# Mutations in a nanobody designed against a putative transcriptional regulator

The target was a putative DNA-binding transcriptional regulator from Enterobacteriaceae, possibly a single domain of it.

Target sequence: MGWQTRMLELRDKQLIGTNHYHQIRSTLFMMMEWDAEIRERIGVLNYIQQRTGISRSVIAEVLSALRKREYIQMNKGKLVSVTRLPDDY

Starting nanobody, numbered sequentially along the chain: QVQLVESGGGLVQPGGSLRLSCAASRSIFNAIYVGWYRQAPGKERESVASHFDGLVIEYADSVKGRFTISRDNAKNTVYLQMNSLKPEDTAVYYCTTQLPGDKKASWGQGTQVTVSS

Computed backbone of the complex, before any changes:
């Protein structure tokens, strides 16, 4: 299943708005500027939720979709790398 | 590069309290991160309390409800209030911060906290 198709499904179900994806995307890029030792000490889902106020379920779905396309890599809930994040879905 | 100097460590009985201070040599108002790590003998350094972006606070599970991180931007100072101290909290405590544009976090030299009867 394509990443864009999954994001459109979530939007059609009114689970995610375009602004929510952009907030998550921006937050992921910002986290990659952190020292890796600092970044590996916080759960990416928890940080995004607290920073943005987006529901944990929506964030989890977005992160899952990004991981499946290998746009991001995570280990034990921590952000390891970001290769490329789509501008939109 | 920011210089960090910790103070307030010492010997305290179980159940007691200590307040650690960390003075920064430059403004930490826009810090990406300020926080406290600790290292006990023979163990890896672990995060204790973290304040990301001035908005998101995380604590290690072992200190939740007992420790509180705070900061005073006007004084360029980060604090760690430690209550209900246990022998397991014995460690060298390090203050750390990362300013925008820095590739690495800056670390203090550490302050010893010993919890013993």

All structures and binding effects described here were computed, and only experiments could confirm them.

Round 1. Gln98Val, Lys103Tyr and Lys104Tyr were made together in the nanobody's CDR3. Gln98 had lain against the target's Trp34 and Asp35 and hydrogen-bonded to the backbone of Glu33 and Asp35, while both lysines grazed Asp35. According to the prediction, the variant bound far worse than the starting design, which remained the current lead. No reliable binding mode emerged. Removing positive charges near an acidic loop may have hurt, but the mutations could not be judged separately.

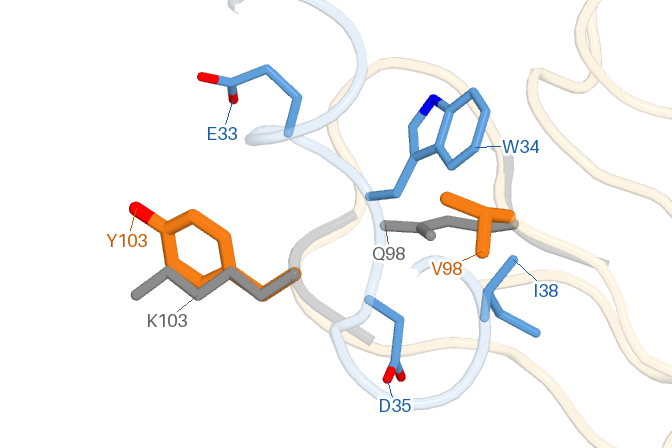
Gln98Val and Lys103Tyr laid onto the earlier pose near target Glu33, Trp34, Asp35 and Ile38, with old side chains gray, new ones orange and target residues blue. Here and below, any dashes link polar atoms that lie close in one sampled model; some don't hold up in repeat predictions, and the text doesn't count them.

Round 2. Glu58Asp shortened a CDR2 side chain that had touched the target's Ile42 and hydrogen-bonded to its Asn46. Upon this mutation, the complex was predicted to form about as readily, and the lead was unchanged. Aspartate kept the Ile42 contact without the hydrogen bond, which therefore seemed to contribute little.

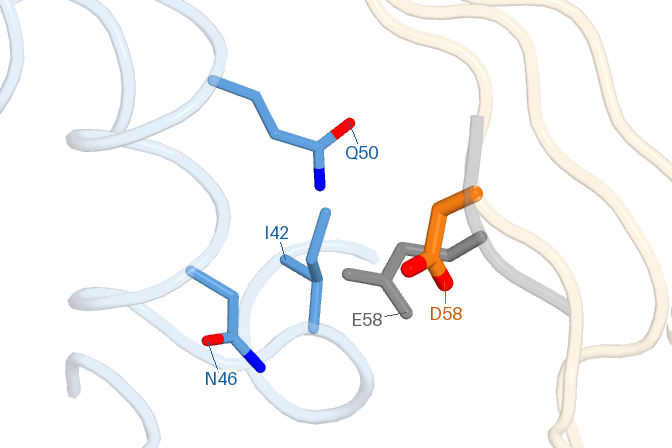
Glu58Asp with target Ile42, Asn46 and Gln50.

Round 3. Tyr33Arg replaced a CDR1 ring that had rested on the target's Ile38. The prediction made it a loser for binding, and it was dropped. Arginine still touched Ile38 and formed a salt bridge with the target's Glu37, but the pose shifted. The nanobody's Glu58 gained a salt bridge to target Arg41, while its Arg45 lost the one to Glu37, and framework Tyr37 and Ser47 lost their packing. The new ion pairs apparently did not repay these losses.

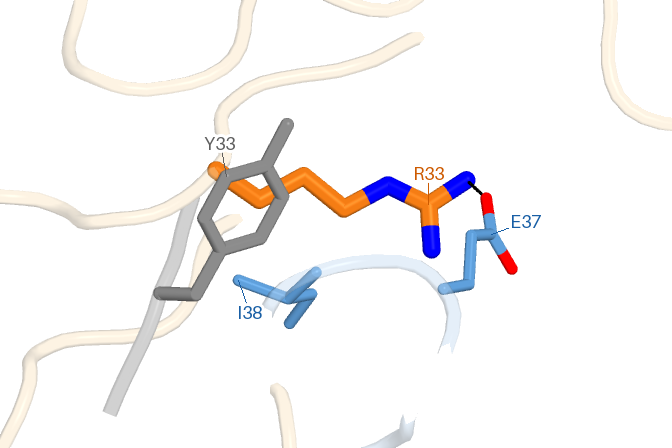
Tyr33Arg with target Glu37 and Ile38.

Round 4. Phe52Asn altered a CDR2 residue that had nestled among the target's Trp34, Ile38, Ile42 and Tyr47. Set against the current lead, the variant was inferior in predicted binding and was discarded. It could not be placed on the target with confidence. A small polar amide was probably a poor substitute for a ring in such hydrophobic surroundings.

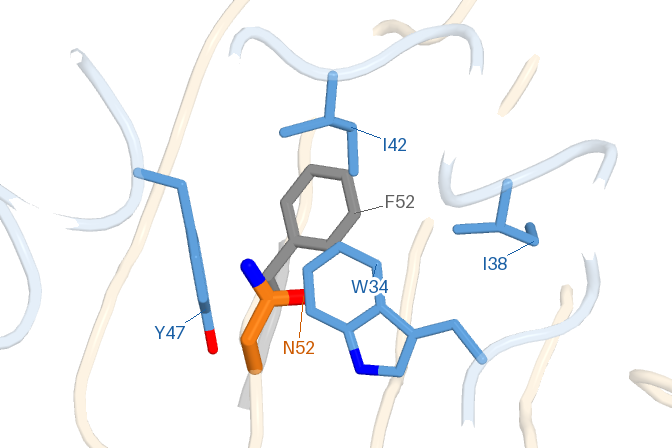
Phe52Asn with target Trp34, Ile38, Ile42 and Tyr47.

Round 5. Asp53Pro and Val56Pro in CDR2 were combined with Lys103Arg in CDR3. Asp53 had formed a salt bridge with the target's Arg51, Val56 had touched Tyr47 and Gln50, and Lys103 had brushed Asp35. With these in place, the nanobody was expected to bind better, and it became the current lead. Neither proline made lasting target contact, and Arg103 only skimmed the loop from Glu33 to Asp35. However, the nanobody's Leu55 now met Ile42 and Gln50, and its Gln98 reached Ile38, although Tyr37 and Glu58 lost some packing. The prolines may have stiffened CDR2 in a shape that presented Leu55, but neither was tested alone.

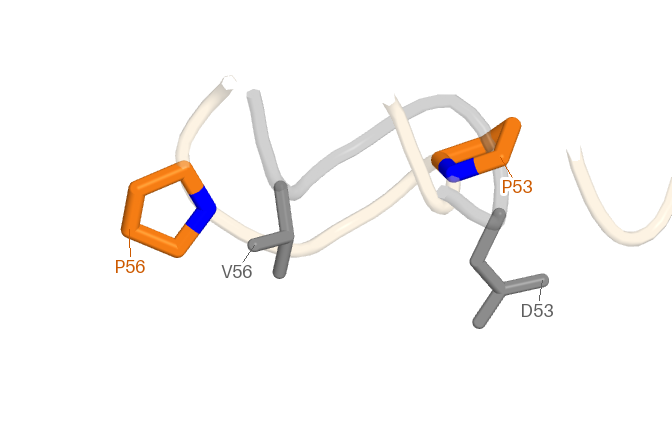
Val56Pro and Asp53Pro, with the old binder laid onto the new pose and no target residue close enough to draw.

Round 6. Ser50Tyr enlarged a CDR2 residue that had been in slight contact with the target's Arg41. The variant was predicted to bind far worse than the current lead and was rejected. Tyrosine lay against Arg41, but framework Tyr37 and Trp107 both lost contact with the target's Glu37. The bulky ring probably wedged that part of the interface apart.

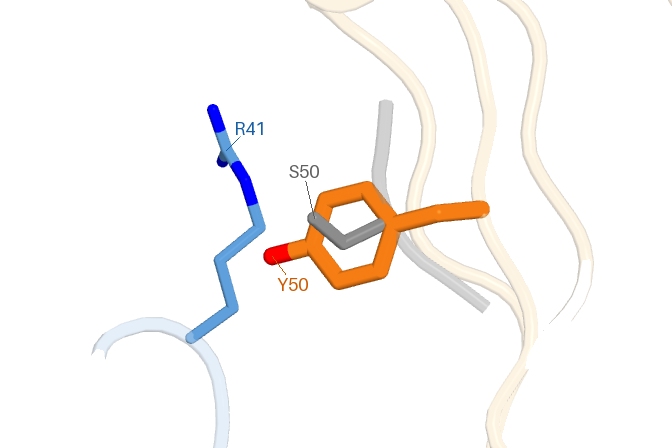
Ser50Tyr with target Arg41.

Round 7. Tyr33Pro changed the CDR1 tyrosine lying on the target's Ile38. The modelled complex formed far less readily, so tyrosine stayed. No dependable pose was found. Proline removed the aromatic surface and restricted the backbone, and either could have been responsible.

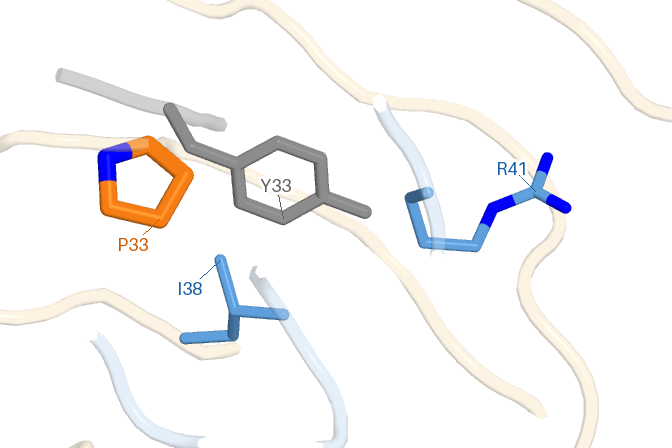
Tyr33Pro with target Ile38 and Arg41.

Round 8. Phe52Leu exchanged the CDR2 ring, which by now touched the target's Arg41 as well as Trp34, Ile38, Ile42 and Tyr47. It was a heavy loser in predicted binding and was not kept. Again the binding mode was unresolved. Taken with round 4, this suggested that hydrophobicity alone was insufficient and that the site needed the ring's size and flat shape.

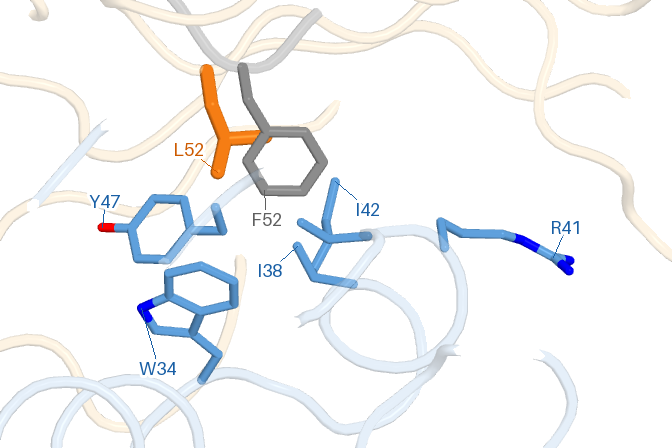
Phe52Leu with target Trp34, Ile38, Arg41, Ile42 and Tyr47.

Round 9. Val34Leu lengthened a CDR1 side chain that had no persistent contact with the target. Compared with the current lead, its computed binding was superior, and the variant took over. Leucine did not reach the target either. Nevertheless, the nanobody's Ser47 and Ser50 gained hydrogen bonds to target Arg41, while its Tyr37 lost contact with Glu37. The benefit was presumably indirect, perhaps through packing inside the nanobody that adjusted its binding face.

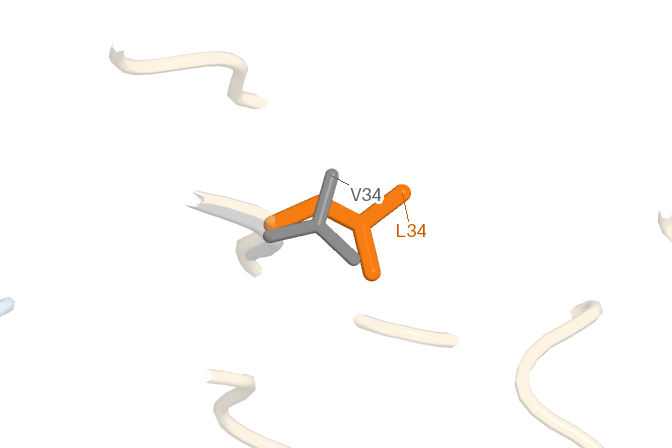
Val34Leu, with no target residue close enough to draw.

Round 10. Phe29Ala trimmed another CDR1 residue that lay away from the target. With alanine in place, the nanobody was expected to bind far worse, and phenylalanine was retained. Alanine likewise made no contact. The nanobody's Pro53 gained a backbone hydrogen bond to Gln50, but the serine hydrogen bonds to Arg41 disappeared, as did the contact of Gln98 with Ile38. Phenylalanine here commonly anchors CDR1 in the antibody core, so its removal may have loosened the loop.

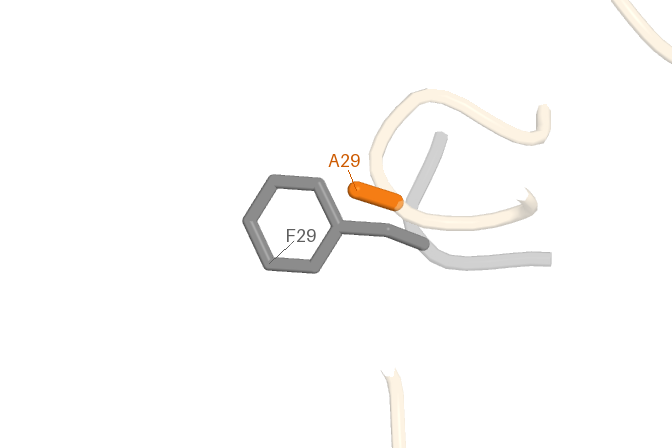
Phe29Ala, with no target residue close enough to draw.

Round 11. Glu58Asp was tried again, now that the CDR2 glutamate only grazed the target's Arg41. According to the prediction, the variant bound worse than the current lead, and it was set aside. Aspartate formed a salt bridge with Arg41, so the contacts did not explain the decline. A mutation that had been neutral in round 2 evidently depended on its background.

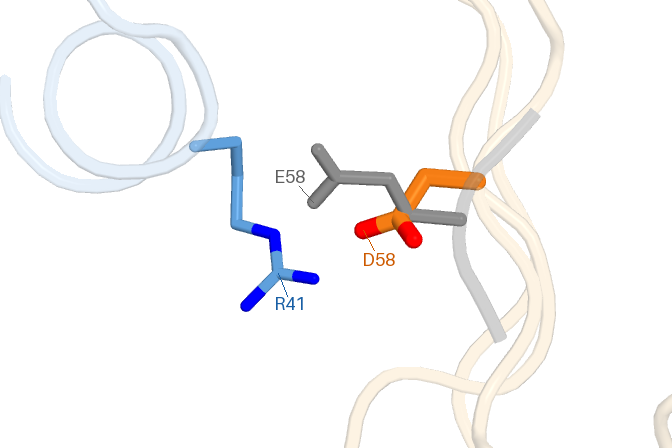
Glu58Asp with target Arg41.

Round 12. Asp102Leu removed a CDR3 charge that had been in marginal contact with the target's Glu33. Upon this mutation, the modelled complex formed about as readily, and the lead stood. Leucine touched Glu33 just as lightly. The position was probably too peripheral for either charge or hydrophobicity to matter much.

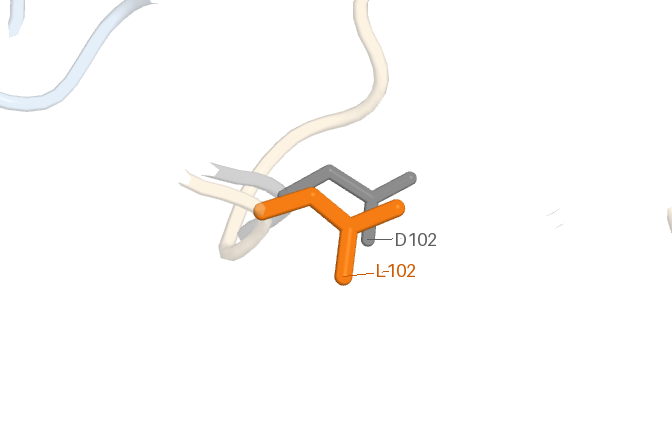
Asp102Leu, with no target residue close enough to draw.

Round 13. Glu58Leu put a hydrocarbon in place of the CDR2 acid at the edge of the target's Arg41. The prediction marked it as a severe loser for binding, and glutamate stayed. Leucine remained loosely beside Arg41, but the nanobody's Ser50 lost its hydrogen bond to that residue, and its Arg103 lost a backbone hydrogen bond with Asp35. Negative charge near Arg41 seemed useful, although the aspartate result implied that length mattered too.

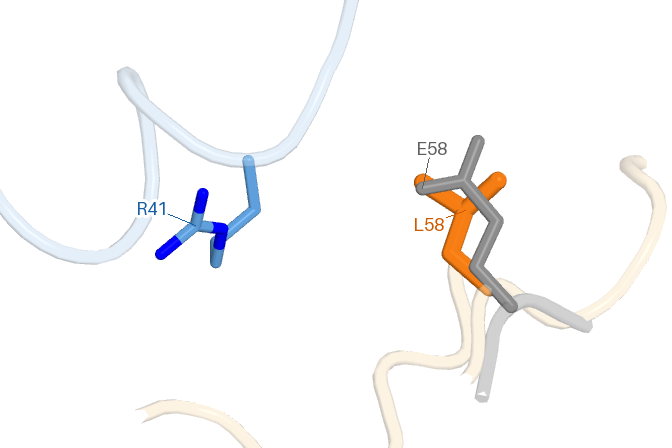
Glu58Leu with target Arg41.

Round 14. Gln98Ile changed the CDR3 residue that had lain against the target's Trp34 and Ile38 and hydrogen-bonded to the Asp35 backbone. Set against the current lead, the variant was superior in predicted binding and replaced it. Isoleucine kept the Trp34 and Ile38 contacts without the hydrogen bond. Framework Tyr37 gained packing with Glu37 and Ile38 and a hydrogen bond to the Glu37 backbone, while Arg41 lost its serine hydrogen bonds and its contact with the nanobody's Tyr33. A nonpolar side chain probably suited these neighbors better. Valine had fared badly here in round 1, but alongside other mutations.

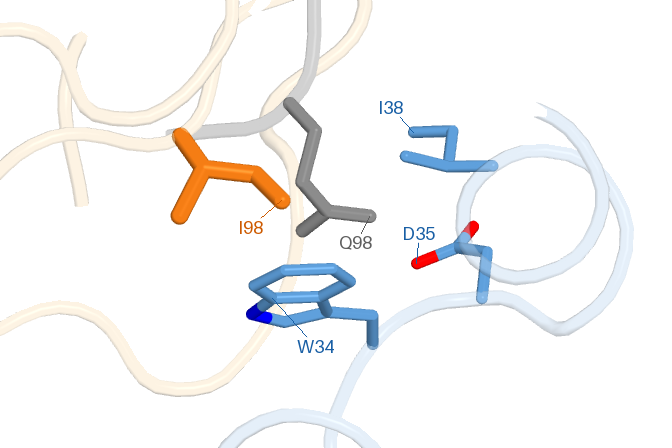
Gln98Ile with target Trp34, Asp35 and Ile38.

Round 15. Tyr33His in CDR1 accompanied Gly54Ala and Leu55Met in CDR2. Tyr33 had rested on the target's Ile38, Gly54 had brushed Gln50, and Leu55 had lain against Ile42, Tyr47 and Gln50. With all three in place, the nanobody was expected to bind far worse, and none was kept. No trustworthy pose resulted. Earlier results made the loss of Tyr33 a suspect, but the CDR2 mutations could also have contributed.

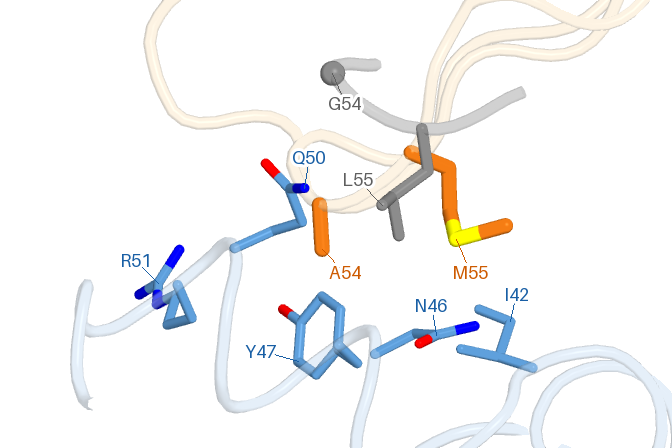
Leu55Met and Gly54Ala with target Ile42, Asn46, Tyr47, Gln50 and Arg51.

Round 16. Tyr33Arg was repeated in the current lead, where the CDR1 tyrosine still met the target's Ile38. The variant was predicted to bind far worse and was rejected. Unlike in round 3, it yielded no credible pose. A flexible, charged side chain seemed unable to replace the ring against Ile38 in either background.

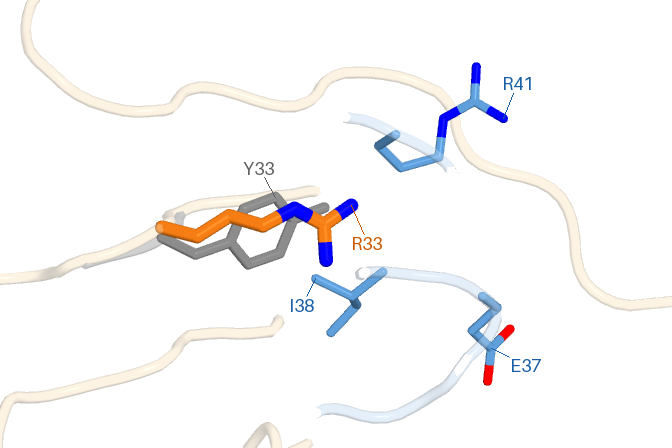
Tyr33Arg laid onto the earlier pose, with target Glu37, Ile38 and Arg41.

Round 17. Ile32Thr in CDR1 was joined by Gly54Leu and Glu58Arg in CDR2. Ile32 had leaned on the target's Trp34, Gly54 had grazed Gln50, and Glu58 had by now formed a salt bridge with Arg41. The complex was predicted to form far less readily, so the lead was unchanged. Leu54 settled against Gln50, but Thr32 only skimmed Trp34 and Tyr47, and Arg58 had little contact with Arg41. Weaker hydrophobic packing and repulsion between the arginines were plausible causes, though neither was isolated.

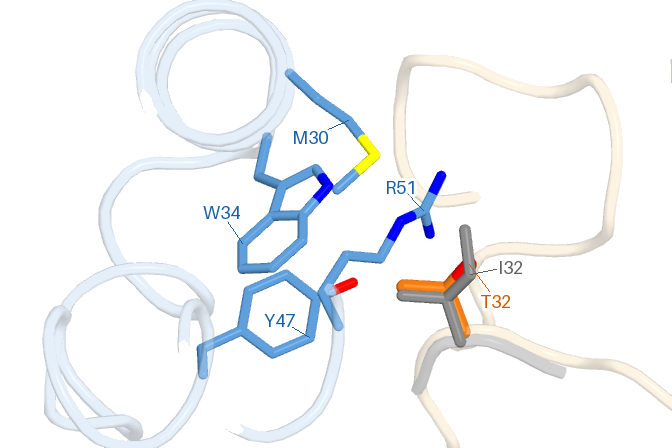
Ile32Thr with target Met30, Trp34, Tyr47 and Arg51.

Round 18. Ser50Asn and Phe52Met in CDR2 were made with Ile98Leu in CDR3. Ser50 had touched the target's Arg41, Phe52 had spanned Trp34, Arg41, Ile42 and Tyr47, and Ile98 had met Trp34 and Ile38. The combination was a heavy loser in computed binding and was dropped. Asn50 stayed against Arg41, but Met52 kept only Ile42 and Tyr47, and Leu98 only Trp34. The nanobody's Tyr33 and Ala105 gained packing, whereas Leu55 lost Ile42 and Gln50 and Glu58 lost its salt bridge. Together the mutations probably spoiled the hydrophobic fit.

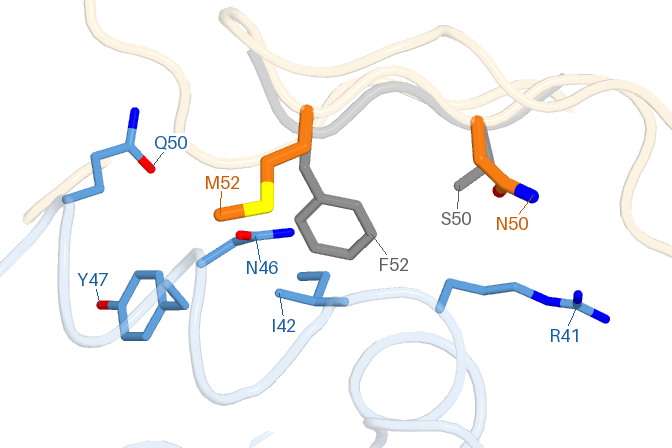
Phe52Met and Ser50Asn, with the old binder laid onto the new pose, near target Arg41, Ile42, Asn46, Tyr47 and Gln50.

Round 19. Arg103Lys restored the original residue at a CDR3 position now resting on the target's Glu33. Its predicted binding was essentially indistinguishable from that of the current lead, which kept arginine. Lysine made the same contact, so either basic residue appeared adequate. This hinted that the gain in round 5 owed more to the proline mutations, although the background had since changed.

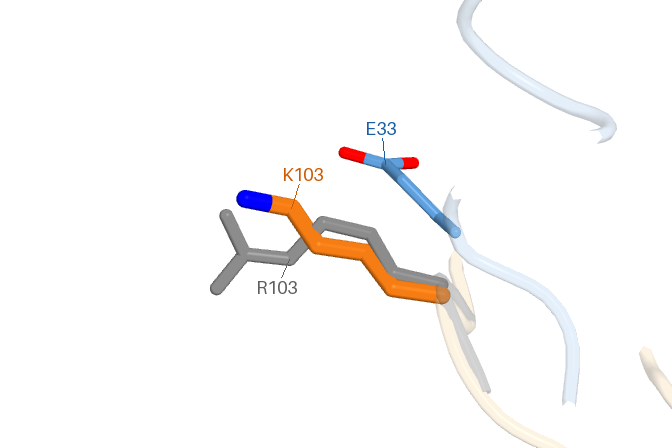
Arg103Lys with target Glu33.

The best design was the lead from round 14, carrying Val34Leu, Asp53Pro, Val56Pro, Gln98Ile and Lys103Arg. It had a confidently modelled interface and was predicted to bind far better than the starting nanobody.

Final sequence: QVQLVESGGGLVQPGGSLRLSCAASRSIFNAIYLGWYRQAPGKERESVASHFPGLPIEYADSVKGRFTISRDNAKNTVYLQMNSLKPEDTAVYYCTTILPGDRKASWGQGTQVTVSS

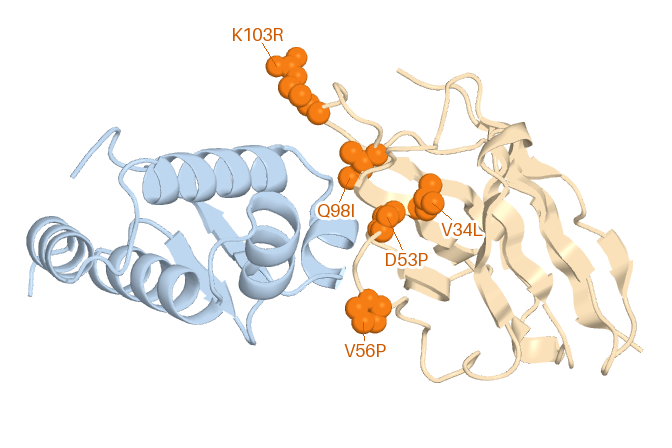
The whole final complex, with the target pale blue, the nanobody pale orange and side chains that differ from the start as orange spheres.

The predictions favored a binder that covered the target's Trp34, Ile38, Ile42 and Tyr47 with closely fitting hydrophobic side chains. On the nanobody, this meant aromatic Phe52 and Tyr33, for which no replacement tried was tolerated, flanked by aliphatic Ile32, Leu55 and Ile98. Around that patch, the target's Arg41 was best met by glutamate at nanobody position 58 and a small serine at 50. The target's Glu37 paired with framework Arg45 and lay against Tyr37 and Trp107. Position 103 accepted either lysine or arginine, and position 102 either aspartate or leucine.

Residues away from the target also mattered, with the predictions favoring Phe29, Leu34 and the combination containing Pro53 and Pro56. They disfavored giving up the rings at 29, 33 or 52, adding bulk at 50, and removing the negative charge at 58. A new salt bridge did not by itself improve predicted binding, and hydrogen bonds could be spared when packing improved.